# Design review: an antibody Fv against CutA

The starting design is an antibody Fv modelled against the divalent-cation tolerance protein CutA from Insolitispirillum peregrinum.

Target: MSRQTETDVQILYCTAADQQQALAIGQSLVDARLAACVNILGPMTSIYRWEDKTETSVEVAFIVKTTTECVDLAISLIKNMHSYELPCIVTVPVSGGCGDFLSWIRQSVAR

Starting design: VH: QVQLQESGPGLVKPSETLSLTCTVSGGLEKGSTYSWIRQPPGKGLEWIGYIFVIGVAIYNPSLRSRVTISVDTSKNQFSLKLSSVTAADTAVYYCARERTVYTPSSPREIIWGQGTMVTVSS VL: DIQMTQSPSSLSASVGDRVTITCQASQDIYMFLNWYQQKPGKAPKLLIYDASRLQTGVPSRFSGSGSGTDFTFTISSLQPEDIATYYCQQYGSLPPTFGLGTKVDIK

Binder residues are marked HC (heavy chain) or LC (light chain), and unmarked residues are the target's. Numbering runs sequentially along each chain.

The HC CDR3 loop pairs its backbone with S83 and E85 and reaches Y48, W50 and E55. HC CDR2 rests on the helical residues Q20, A24, N80 and M81, while the LC covers D18 to Q20, L23, P43, V58 and V60. All structures and outcomes here come from computation, and none from experiment.

## HC CDR3 and the LC loops

Step 1 changes T to R at HC position 103 and D to Q at LC position 50. The variant is predicted to bind better than the start and becomes the baseline for further edits. HC T103 touches only W50, whereas the longer arginine also lies against Y48 and forms a salt bridge with E55. LC Q50 grazes V58, where the aspartate has no steady contact. Either edit may contribute.

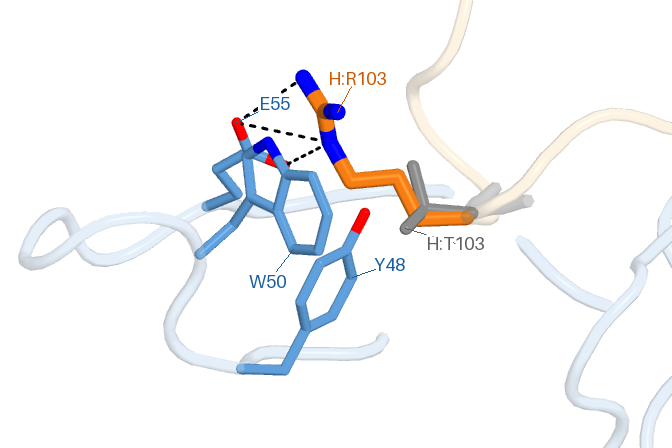
T to R at HC position 103, with the old side chain gray, the new one orange, and target Y48, W50 and E55 blue. Each close-up shows one of several predicted models, with close polar atoms joined by dashes; the text follows the consensus of the predictions, so the two can differ.

Step 2 changes K to Y at HC position 30 and L to F at LC position 94. In predicted binding, the baseline has a large advantage. HC position 30 only brushes N80 either way. LC L94 sits against Q20, L23 and A24, but phenylalanine keeps only L23, and HC Y50 loses its hydrogen bond to Q20. The benzene ring may fit this helix poorly.

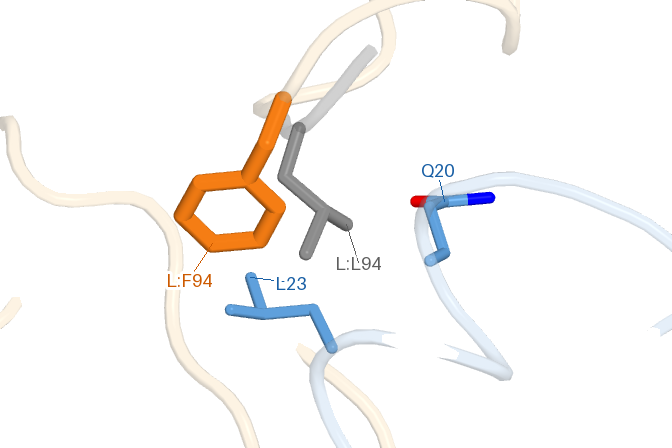
L to F at LC position 94 beside Q20 and L23, with the old binder overlaid on the new pose.

Step 3 changes Y to H at LC position 91 and L to N at LC position 94. Predicted affinity declines from the baseline. LC H91 gains a hydrogen bond to D18 but loses the backbone bond to Q20. LC N94 hydrogen-bonds to Q20 while giving up L23 and A24. The new polar bonds apparently do not repay those losses.

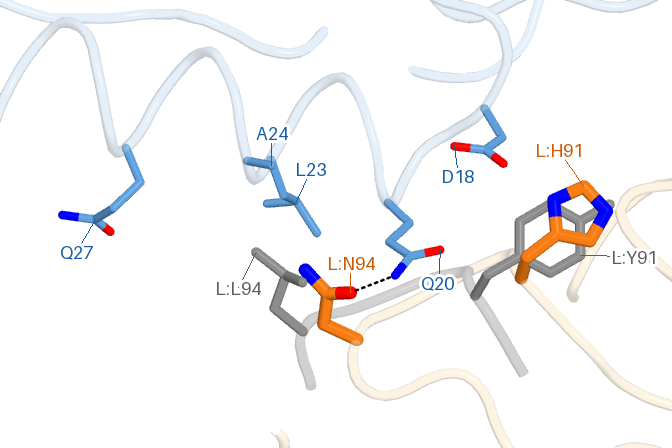
Y to H at LC position 91 and L to N at LC position 94, near D18, Q20, L23 and A24.

Step 4 changes R to D at HC position 103 and L to V at LC position 94. The pair seems to hurt modelled binding badly. The variant cannot be placed reliably, so its contacts are unknown. Aspartate might repel E55, the arginine's former partner, and valine might be too short for the helix around L23.

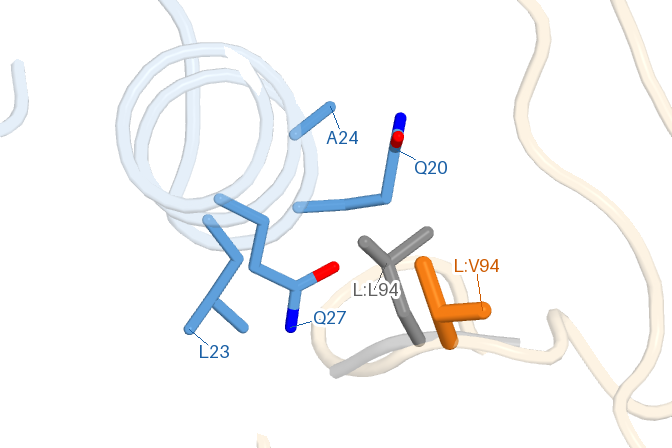
L to V at LC position 94 near Q20, L23 and A24, with the variant overlaid on the earlier pose.

Step 5 changes R to I at HC position 103 and S to G at LC position 93. Computed affinity is about unchanged, and the baseline stays. Isoleucine loses the E55 salt bridge but still lies on Y48 and W50, suggesting that covering these rings can suffice without a charge. LC position 93 skims Q20 and L23 in both designs.

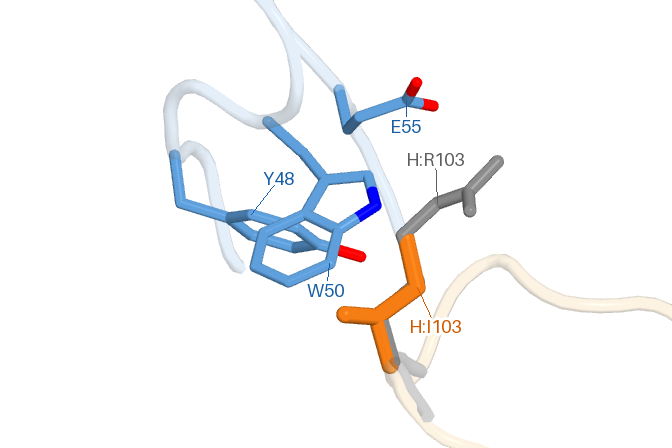
R to I at HC position 103, beside Y48, W50 and E55.

## HC CDR3 and LC CDR1

Step 6 changes T to R at HC position 100 and Y to W at LC position 30. The predicted interaction strengthens, and both edits enter the baseline. HC T100 touches S83 and hydrogen-bonds to E85. Arginine runs along S83 to E85, forms a salt bridge with E85 and bonds to the backbone of K79 and H82. Its charge plausibly suits the carbonyls at this helix end. LC W30 keeps the tyrosine's contacts with Q19 and P43, and its share of the gain is unknown.

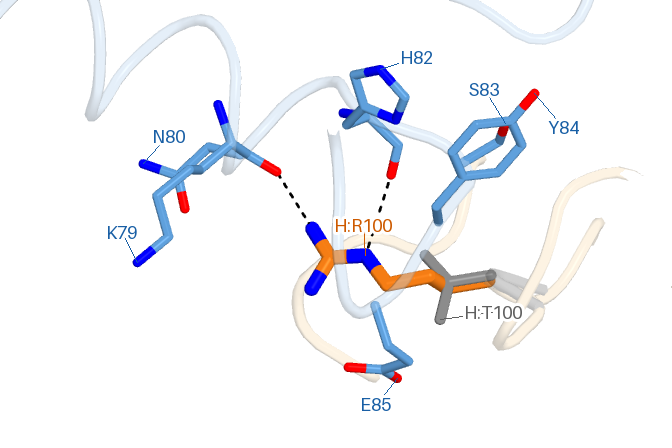
T to R at HC position 100, beside K79 through E85.

Step 7 changes R to L at HC position 100 and S to G at LC position 93. The variant is a worse predicted binder than the baseline. Leucine still lies along S83 to E85, but its side chain cannot form the hydrogen bonds or salt bridge. LC G93 remains peripheral and also appears in the step 5 tie, so losing arginine is the likelier cause.

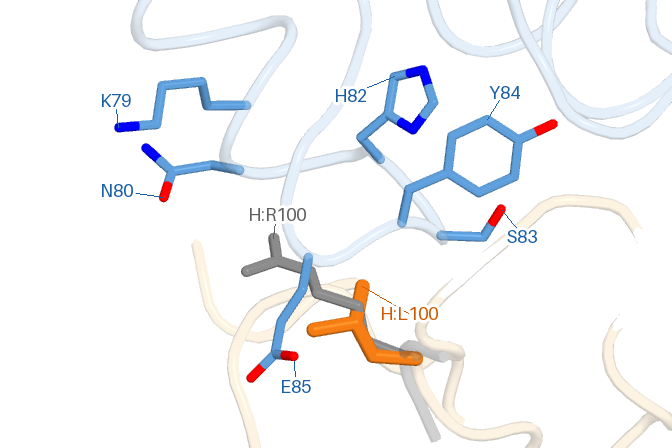
R to L at HC position 100, beside K79 through E85.

Step 8 changes W to G at LC position 30 and F to L at LC position 32. Predicted binding favors the baseline by a wide margin, and no dependable pose emerges. In the baseline, both rings cover Q19 and P43, and LC F32 also reaches D18, V58 and V60. Removing so much surface probably costs the LC its footing.

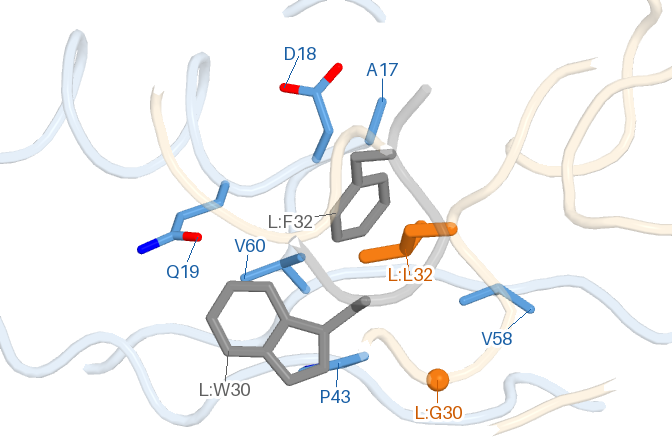
W to G at LC position 30 and F to L at LC position 32, near Q19, P43 and V58.

Step 9 changes R to N at HC position 100 and S to F at HC position 105. Expected affinity falls far below the baseline. HC N100 contacts A17 and S83 but loses K79, H82 and E85. HC F105 only grazes E55, forfeiting serine's hydrogen bonds to it and Y48. HC V101 also loses its backbone pairing with S83 and E85, suggesting a displaced loop.

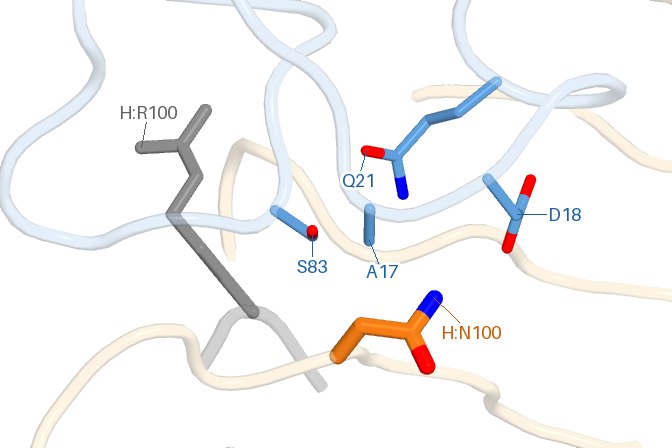
R to N at HC position 100 near A17, D18 and S83, with the old binder overlaid on the new pose.

## The target's helices and strands

Step 10 changes I to L at HC position 58 and L to H at LC position 94. The variant gains predicted affinity and becomes the baseline. HC position 58 trades A24 and M81 for Q20 and L23. LC H94 keeps Q20 and L23, releases A24 and adds a backbone hydrogen bond to Q19. HC F52 picks up A24, and HC G31 pairs with the backbone of N80, so the gain may reflect a broader reseating.

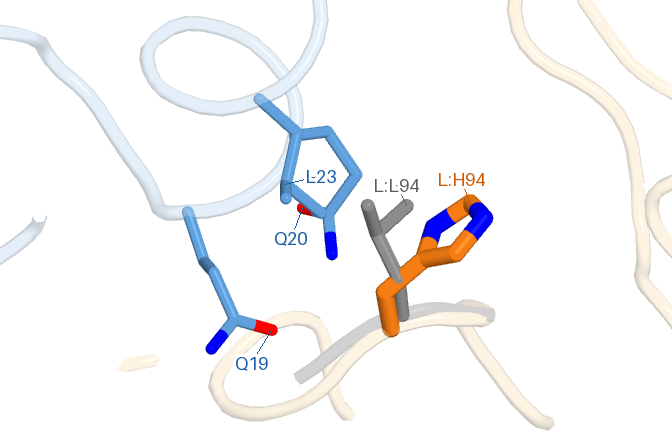
L to H at LC position 94 near Q19, Q20 and L23, with the old binder overlaid on the new pose.

Step 11 changes W to M at LC position 30 and F to S at LC position 32. These edits appear to hurt predicted binding. Methionine keeps P43 and M44 and adds V58. Serine merely brushes V58, where phenylalanine spans D18, P43 and V58 to V60, and LC Q50 loses its contacts too. Uncovering that largely nonpolar patch is the probable cost.

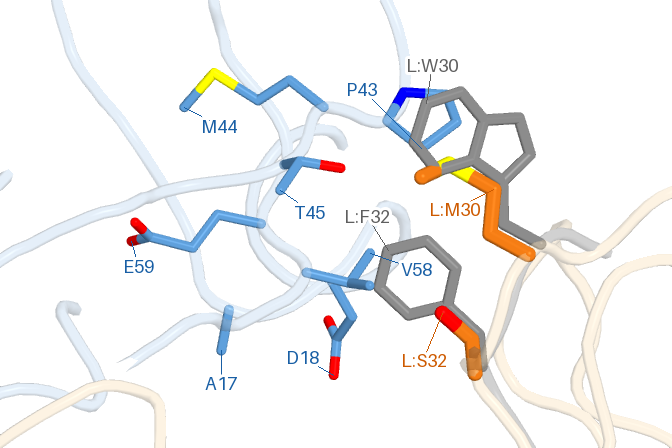
W to M at LC position 30 and F to S at LC position 32, near P43, M44 and V58.

Step 12 changes Y to N at HC position 50 and P to I at HC position 104. The result is a loss in computed affinity. HC Y50 rests on Q20 and bonds to its backbone, while the shorter asparagine has no stable partner. Isoleucine keeps proline's contacts with Y48, E59 and Y84 and adds S57, but neighboring HC R103 packs less extensively. Lost reach or lost loop rigidity could be responsible.

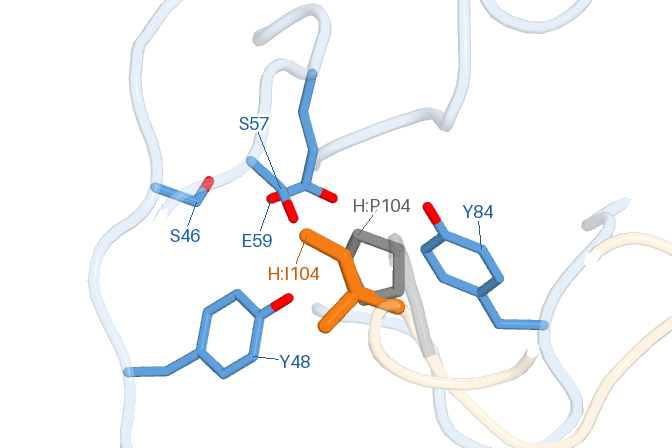
P to I at HC position 104, near Y48, S57, E59 and Y84.

Step 13 changes G to D at HC position 31 and F to V at HC position 52. The modelled interaction is greatly weakened. Aspartate loses the backbone bond to N80, perhaps because that close approach favors glycine. Valine keeps M81 but no longer reaches A24, and HC V56 slips off M81.

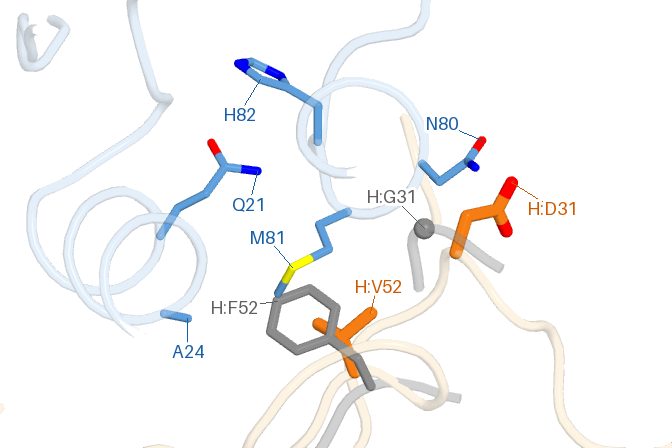
G to D at HC position 31 and F to V at HC position 52, near A24, N80 and M81.

Step 14 changes I to S at HC position 54 and S to W at HC position 105. The variant is expected to bind worse than the baseline. HC S54 gives up the nonpolar contact with M81. HC W105 lies on Y48, W50 and E55, but serine's hydrogen bonds disappear and HC R103 loses Y48 and E55. The indole may crowd out the arginine.

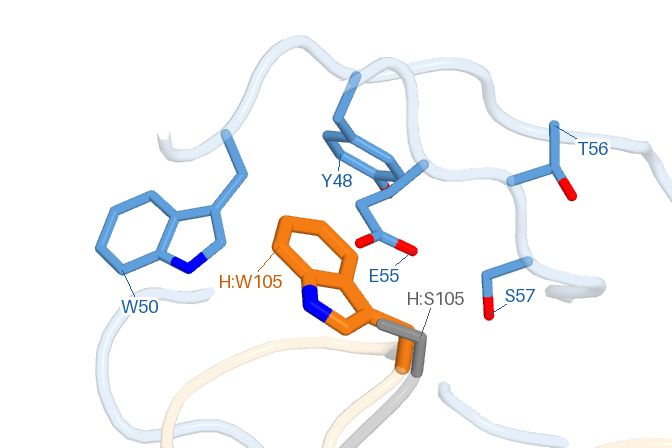
S to W at HC position 105, near Y48, W50 and E55.

Step 15 changes Q to I at LC position 50 and R to L at LC position 53. Predicted binding roughly ties with the baseline, which stays. LC I50 loses the hydrogen bond to S57 and only skims V58, while LC L53 loses the bond to the T56 backbone. These polar contacts apparently contribute little.

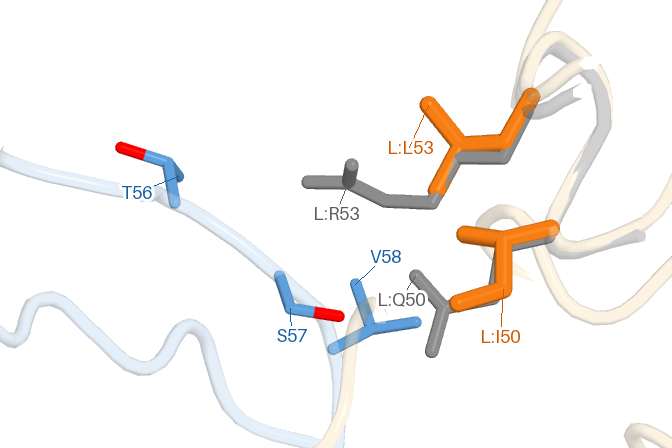
Q to I at LC position 50 and R to L at LC position 53, beside T56, S57 and V58.

## The whole interface

The best design is the step 10 baseline, carrying HC L58, HC R100, HC R103, LC W30, LC Q50 and LC H94. It is predicted to bind far better than the start, with a confidently modelled interface.

Final design: VH: QVQLQESGPGLVKPSETLSLTCTVSGGLEKGSTYSWIRQPPGKGLEWIGYIFVIGVALYNPSLRSRVTISVDTSKNQFSLKLSSVTAADTAVYYCARERRVYRPSSPREIIWGQGTMVTVSS VL: DIQMTQSPSSLSASVGDRVTITCQASQDIWMFLNWYQQKPGKAPKLLIYQASRLQTGVPSRFSGSGSGTDFTFTISSLQPEDIATYYCQQYGSHPPTFGLGTKVDIK

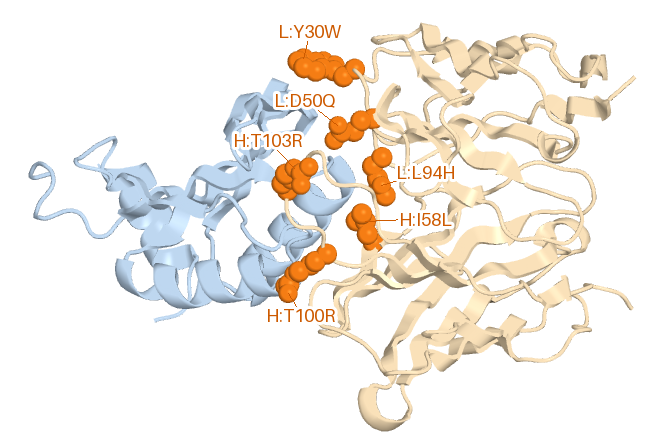
The final complex, with the target pale blue, the binder pale orange and side chains that differ from the start as orange spheres.

The predictions favor an HC CDR3 that keeps HC V101 paired with S83 and E85, with arginine at HC position 100 to engage E85 and the nearby backbone. HC position 103 should cover Y48 and W50, as arginine and isoleucine both do, beside HC P104 and a small, hydrogen-bonding HC S105.

On the helices, they favor glycine at HC position 31, aromatics at HC positions 50 and 52, a nonpolar HC position 54, and HC L58 together with LC H94. The patch around P43 and V58 suits aromatics at LC positions 30 and 32, while LC positions 50 and 53 look tolerant.

Because every step pairs edits, these single-position preferences are inferences. The predictions argue against shrinking the interface aromatics, placing an acid opposite E55, or adding bulk at HC position 105.